User: The target is the YozE SAM-like domain-containing protein.

Target sequence: MLIPSNATSIPWTFKSWITNFKEVDLPIGDLARDIINDSNFPKDDTFGIIHEYICYKTTSSEVIETFVTTWNFYLATK

Starting minibinder: SKEIAKLKVDAVKSFVAVNNLFLAALEKGDDEEALKIKEELREKMEEAKSLVHEIIPSEDLEEAKEKSEKAIDILMDVKEEIEEEFGQ

In silico complex, binder last:
């Protein structure tokens, strides 16, 4: 009996998804590397929780905008 | 490698761009012909999404190239059909 794409498939989380971009020389890659190196990054896969965390860590509008854009990429492709 | 990294970004950007056009097209036309076209486009978008799912974690350049070409072909077809049928 075949179970298509595993009935208990492990879904992406934003953190696990973005690690695939760690070698990219663009803002998404910078974000990926920062997240990988941040042992305190939230485990919850919730926009609000992650957004508040990033806003706590930085006041850079560029970093925050990169996160929002990247989150939308994640939602569209997960 | 840098080549795979570029393919991943290009695939995601292309998918998101066409997906946004598709979502906008869903708000237009509600006659039976429009609904049939939307269903066909949805199936194509799901096929492209499946390919992108495989590209993102890939570490095999030939696999990534082949799947990227297929995904982009599908996405271009969807974009052309949206422009023809919904005027975008």
């Amino acid at each position: 009996m075949l179970i298509p794409s595993n009935a208990t498939s492990i879904p992406w989380t934003f953190k696990s998804w973005i690690t695939n971009f760690k070698e990219v020389d663009l803002p998404i890659g910078d974000l990926a590397r920062d997240i990988i190196n941040d042992s305190n990054f939230p485990k919850d896969d919730t926009f609000g929780i992650i957004h508040e965390y990033i806003c706590y860590k930085t006041t850079s509008s560029e970093v925050i905008e990169t996160f929002v854009t990247t989150w939308n990429f994640y939602l569209a492709t997960k | 490698s840098k080549e795979i990294a570029k393919l991943k970004v290009d695939a995601v950007k292309s998918f998101v761009a066409v997906n946004n056009l598709f979502l906008a097209a869903l708000e237009k036309g509600d006659d039976e012909e429009a609904l049939k076209i939307k269903e066909e486009l949805r199936e194509k978008m799901e096929e492209a999404k499946s390919l992108v799912h495989e590209i993102i974690p890939s570490e095999d350049l030939e696999e990534a190239k082949e799947k990227s070409e297929k995904a982009i072909d599908i996405l271009m077809d969807v974009k052309e059909e949206i422009e023809e049928e919904f005027g975008q």

Model: All structures here are computed, and each effect on binding is a call based on the predicted interface, not a measurement.

User: What does the first round, V16I/N19W/K49N, do to the binder?

Model: Predicted binding is greatly reduced. In the starting design, V16 rests on the target's F73, N19 grazes its A76, and K49 lies against its T77 while hydrogen bonding to its K78 backbone. The variant cannot be placed reliably. Asparagine may be too short to replace lysine, but the mutations cannot be separated. The starting design remains the template.

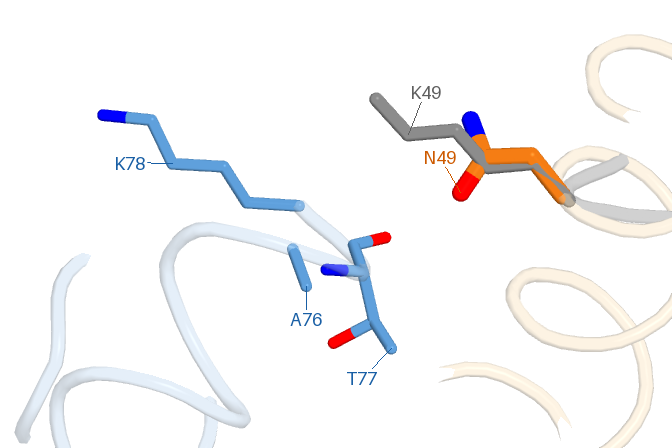
K49N laid onto the earlier pose near target A76, T77 and K78, with the old side chain gray, the new one orange and target residues blue. Each close-up shows one of several predicted models, with close polar atoms joined by dashes; only those that persist from model to model count as bonds in the text.

User: What about K8R/V9I/I56T?

Model: It underperforms badly in silico. The template's K8, V9 and I56 all touch the target's F21, and I56 also reaches its W17 and N20. No dependable complex emerges for the variant. A smaller, more polar threonine could cover that aromatic patch poorly, though the other mutations may matter too.

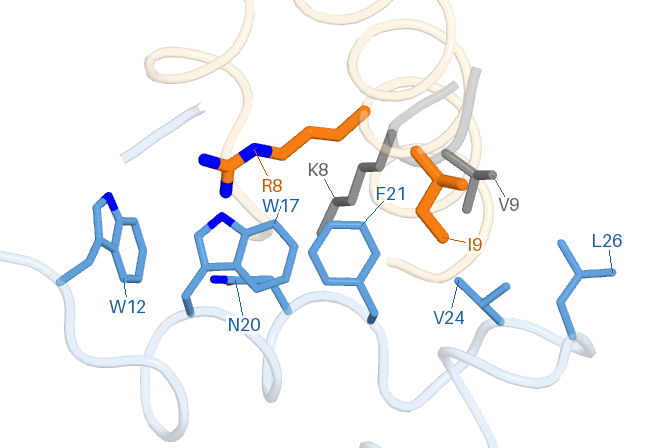
V9I and K8R laid onto the earlier pose, with target W12, W17, N20, F21, V24 and L26.

User: And K49V/I56N?

Model: This is a much poorer predicted binder, with no trustworthy binding geometry. Valine at binder position 49 cannot make lysine's hydrogen bond to the target's K78 backbone, and asparagine at 56 would put a polar amide against the target's W17 and F21. Either could be costly.

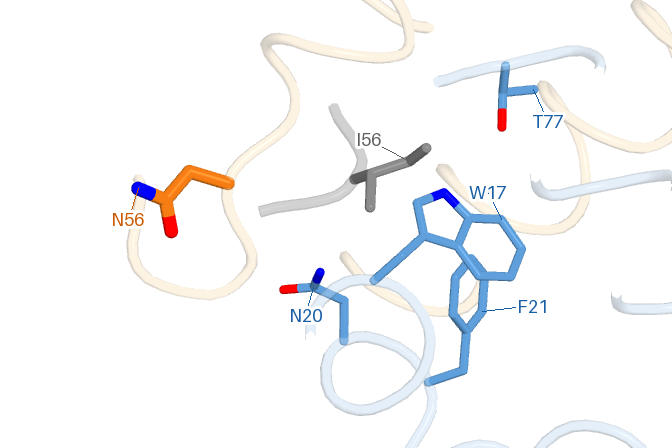
I56N laid onto the earlier pose, with target W17, N20, F21 and T77.

User: How does F15Y/I56K fare?

Model: It is predicted to impair binding severely, and its placement is uncertain. The binder's F15, which lies against the target's A76 and T77, gains a hydroxyl, while I56 gives way to a charged side chain. Burying that charge among the target's aromatic rings would probably be unfavorable.

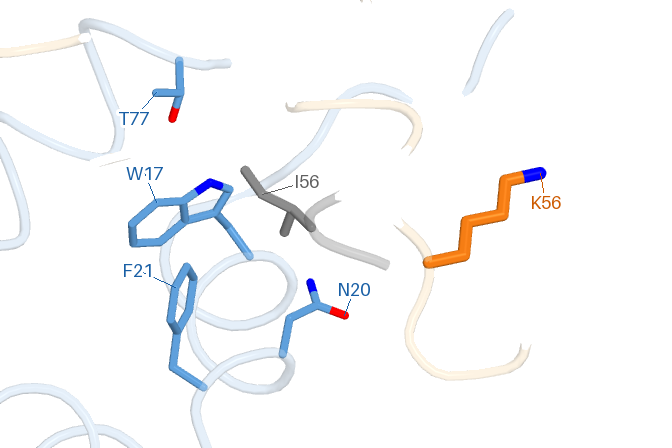
I56K laid onto the earlier pose, with target W17, N20, F21 and T77.

User: What happens with L35Q/H53R?

Model: Predicted binding is improved, and this becomes the template. Like histidine, the binder's R53 hydrogen bonds to the backbone of target T77 and K78, but it rests against the target's W12 instead of K78. Binder V52 loses its steady contact with T77. Arginine's length and flat, charged tip suit both backbone carbonyls and a tryptophan ring. Since binder position 35 stays off the target, H53R is the likelier cause, though it is not tested alone.

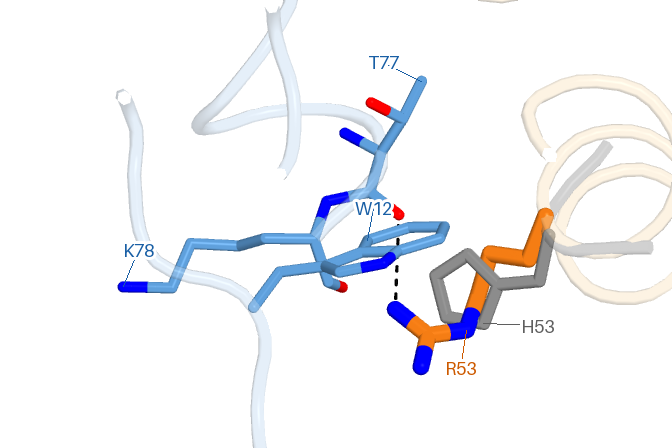
H53R with target W12, T77 and K78.

User: What does F15Y/A64V do?

Model: It underperforms in silico. The binder's Y15 touches the target's A76 and T77 as phenylalanine does, and position 64, on the third helix, stays away from the interface. However, binder K8 and K49 lose their hydrogen bonds to the backbone of target N20 and K78, respectively. A small shift in seating could explain this.

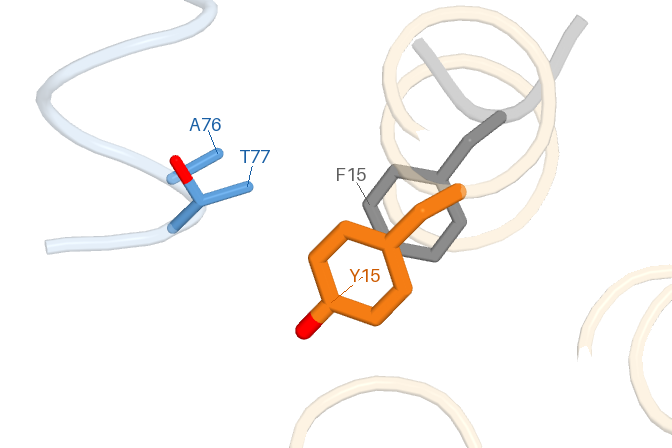
F15Y with target A76 and T77.

User: And V9I/R53W?

Model: Predicted binding is sharply reduced. Binder position 9 moves from the target's F21 and V24 to its L26 and I28. The binder's W53 lies against target S9, I10 and W12 but lacks arginine's bonds to the T77 and K78 backbone, and binder I56 loses W12. The new packing apparently does not make up for what is lost.

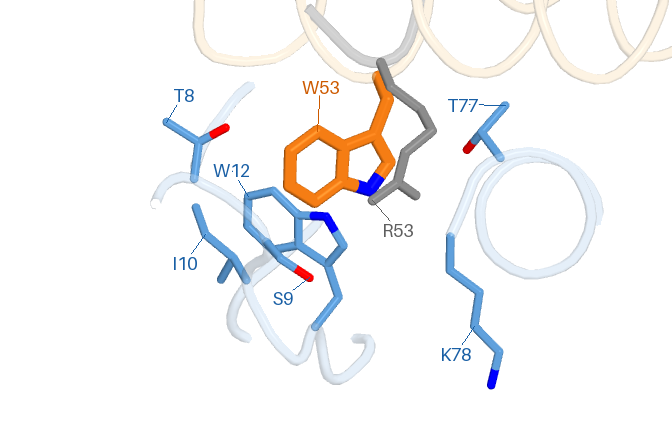
R53W with target T8, S9, I10, W12, T77 and K78.

User: How about N19Q/E27K/P57A?

Model: It outperforms the template in silico and replaces it. The binder's Q19 brushes the target's A76, and K27 stays off the target. Where P57 rests on target W12, A57 only skims I10, W12 and N20, and binder F15 loses target T77. In this model, binder R53 also hydrogen bonds to target S9 and the I10 backbone. Removing proline may let the second helix settle against that loop, but no mutation can be credited individually.

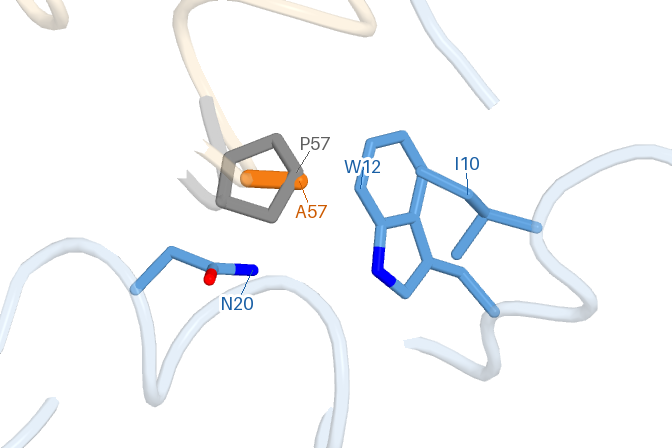
P57A with target I10, W12 and N20.

User: What is the effect of V12F/V16T?

Model: The pair is predicted to impair binding strongly. The binder's V12 nestles among target F21, F73 and T77. Phenylalanine keeps the two rings but trades T77 for I28, and binder V9 loses F21. Binder T16 still meets F73, with a more polar surface. The larger residue at 12 may wedge the first helix out of position.

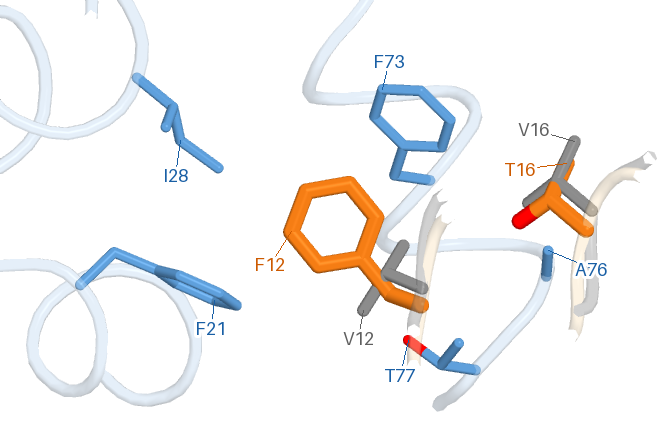
V12F and V16T with target F21, I28, F73, A76 and T77.

User: What about Q19I/V52N?

Model: It is a far poorer predicted binder. The binder's I19 leaves target A76 for I3, near the target's N-terminus, which binder F22, E46 and K49 now also engage. N52, like valine, only grazes target T77, but binder R53 and I56 both lose their hold on that residue. The new terminal contacts seem a poor exchange.

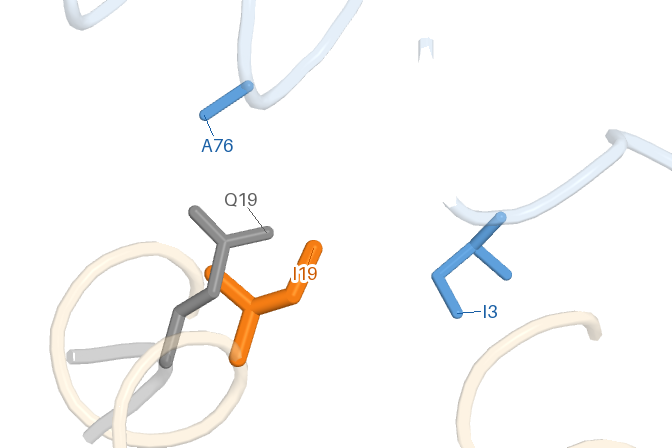
Q19I with target I3 and A76.

User: And A5M/R53K/I56V?

Model: Predicted binding is greatly reduced. The binder's M5 keeps alanine's contacts with target E23 and V24. K53 touches target T77 and K78 without any of arginine's hydrogen bonds, and the shorter V56 no longer reaches W12 or T77. Binder S1 and K8 lose hydrogen bonds too, and V12 loses target F21. Although binder F15 and V52 pick up T77, these conservative-looking mutations appear to loosen both helices.

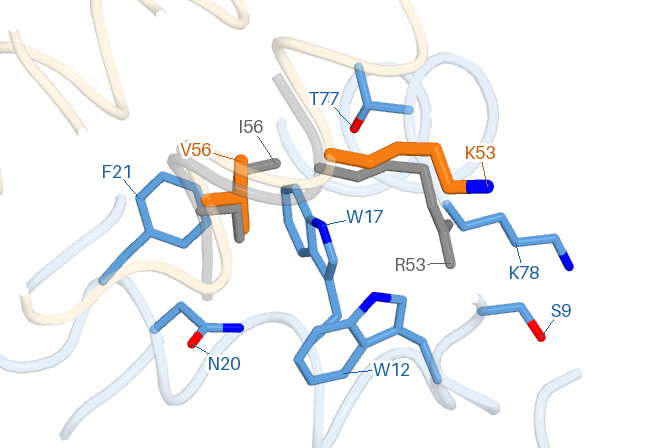
R53K and I56V with target S9, W12, W17, N20, F21, T77 and K78.

User: How does F15I/K49E/I56G do?

Model: It underperforms heavily in silico, with no reliable complex. Glycine removes the binder side chain that spans target W12, W17, N20, F21 and T77, and may also weaken the helix. Glutamate at 49 cannot donate lysine's hydrogen bond, and isoleucine at 15 removes the ring beside target A76. Any of these could contribute.

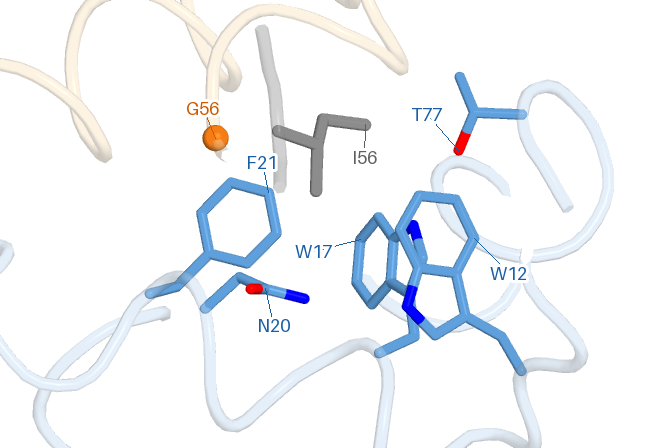
I56G laid onto the earlier pose, with target W12, W17, N20, F21 and T77.

User: What comes of A5L/V12E/R53A?

Model: The result is a much poorer predicted binder whose position cannot be pinned down. Leucine adds bulk beside target E23 and V24, glutamate brings a charge between target F21 and F73, and alanine removes the side-chain hydrogen bonds of binder R53. The latter two look the most damaging on chemical grounds.

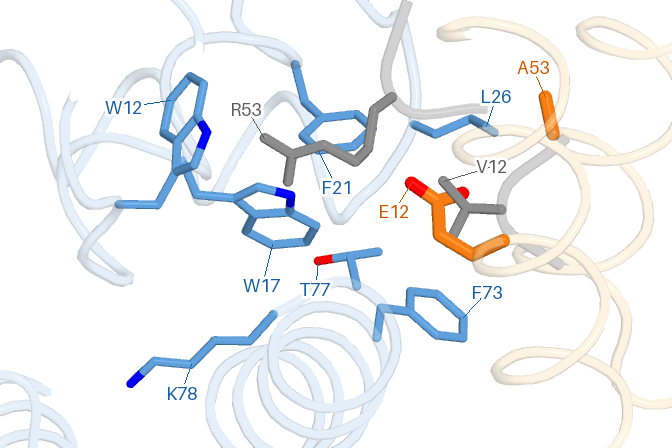
V12E and R53A with target W12, W17, F21, L26, F73, T77 and K78.

User: And F15M/A57R?

Model: It is predicted to impair binding considerably. The binder's M15 touches target T77 in place of A76, and R57 leans on target W12. Binder Q19 and V52 gain contact with A76 and T77, respectively, but K8 and V9 both come off the target's F21. Uncovering that central ring may outweigh the gains.

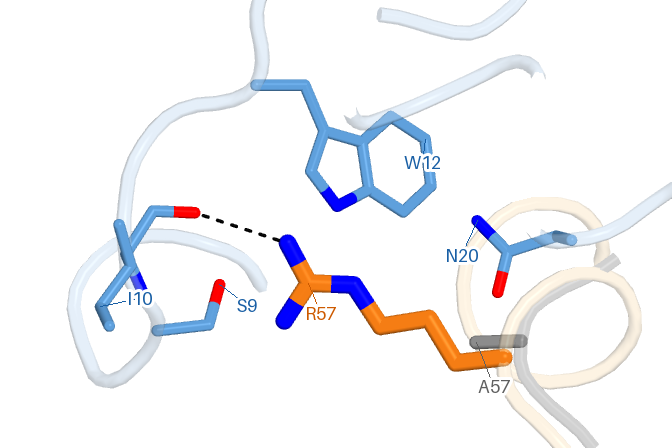
A57R with target S9, I10, W12 and N20.

User: What does K2E/K49R do?

Model: Predicted binding is reduced. The binder's R49 keeps the hydrogen bond to the target's K78 backbone and adds one to the A76 backbone, but gives up lysine's packing against T77. That packing may matter more than the added bond. Binder position 2 has no lasting target contact, although its charge reversal could also play a part.

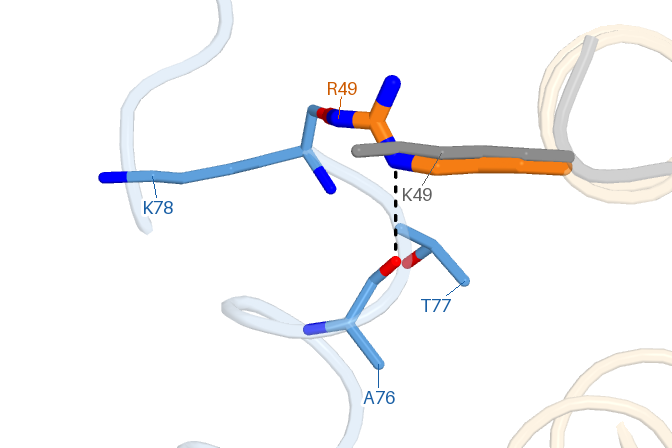
K49R with target A76, T77 and K78.

User: How about K49I/R53S?

Model: It underperforms by a wide margin in silico and finds no dependable placement. The template's K49 and R53 both hydrogen bond to the backbone at the target's C-terminus. Isoleucine has no side-chain donor and serine is probably too short, so that end of the target likely goes unanchored.

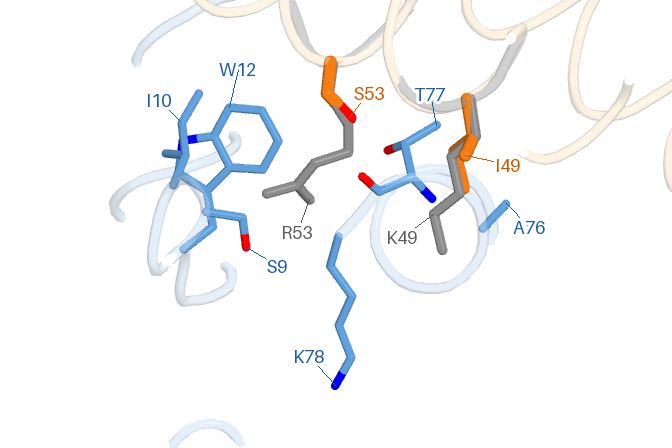
R53S and K49I laid onto the earlier pose, with target S9, I10, W12, A76, T77 and K78.

User: And Q19M/A24S?

Model: Predicted binding is essentially unchanged, so the template stays. The binder's M19 settles against target L2, I3 and A76, whereas glutamine only brushes A76. Binder position 24 remains off the target. Extra hydrophobic contact at this edge seems to add little, perhaps because the target's N-terminus is flexible.

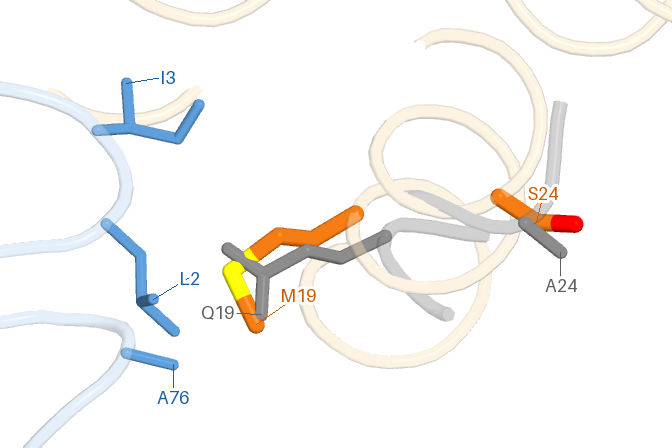
Q19M and A24S with target L2, I3 and A76.

User: What happens with Q19W/R53V?

Model: This is a far poorer predicted binder. The binder's W19 finds no lasting partner, and V53 only skims target I10, W12 and T77, with none of arginine's hydrogen bonds. Binder A57 moves onto target W12 while I56 leaves it. Losing the arginine is the more plausible cause.

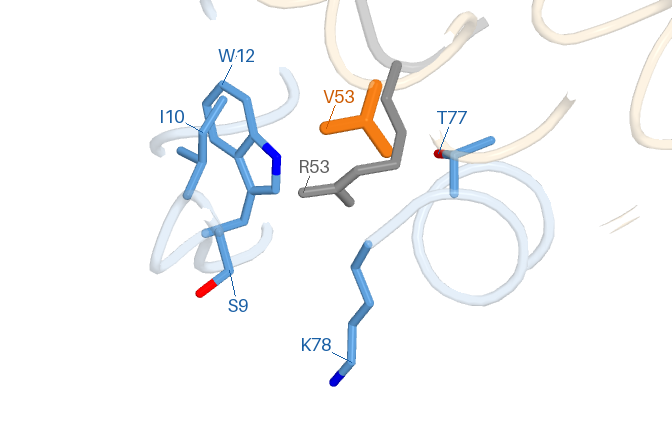
R53V with target S9, I10, W12, T77 and K78.

User: What about V9Q/R53K?

Model: Predicted binding is sharply reduced. The binder's Q9 abandons target F21 and V24 for L26, and K53 touches only target K78. Binder K49 loses its bond to the K78 backbone, and I56 loses target W12 and T77, although F15 regains T77. As in the earlier R53K variant, positive charge alone does not seem to replace arginine's branched hydrogen bonding.

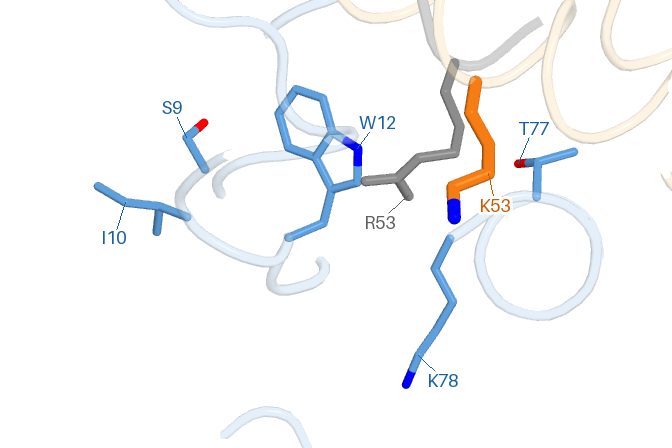
R53K with target S9, I10, W12, T77 and K78.

User: Which design is best overall?

Model: It is the template carrying L35Q/H53R from round five and N19Q/E27K/P57A from round eight. It is a far better predicted binder than the starting design, and its interface is modelled with confidence.

Final sequence: SKEIAKLKVDAVKSFVAVQNLFLAALKKGDDEEAQKIKEELREKMEEAKSLVREIIASEDLEEAKEKSEKAIDILMDVKEEIEEEFGQ

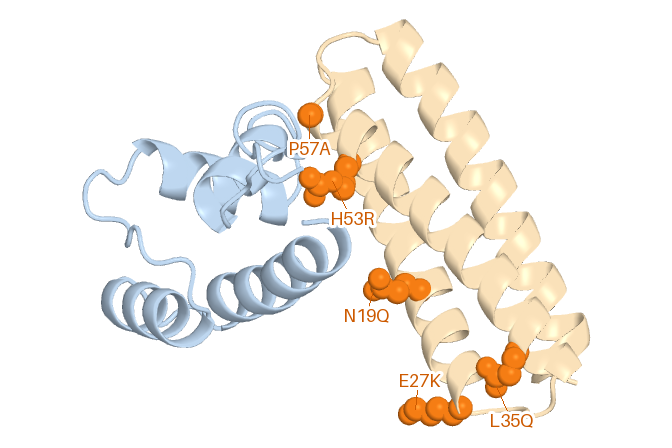
The final complex, with the target pale blue, the binder pale orange and side chains that differ from the start as orange spheres.

User: So what does this target want from a binder?

Model: The predictions favor compact hydrophobic side chains over the target's aromatic patch, bordered by long hydrogen-bond donors. On the binder's first helix, A5 and V9 meet target V24, while V9, V12, K13 and V16 together cover F21 and F73. Binder F15 rests on target A76, and K8 bonds to the N20 backbone.

On the binder's second helix, the predictions favor isoleucine at 56, spanning target W12, W17, N20, F21 and T77. They favor lysine at 49, against target T77 and K78, and arginine at 53, linking that C-terminal backbone to the loop holding S9, I10 and W12. Alanine at 57 accompanies an improvement, and position 19 appears to accept glutamine or methionine.

They disfavor smaller, polar or charged residues at binder position 56, bulk or charge at 12, replacing V9, F15, K49 or R53, and trading central contacts for peripheral ones. Because every round combines mutations, these preferences are inferences from recurring patterns.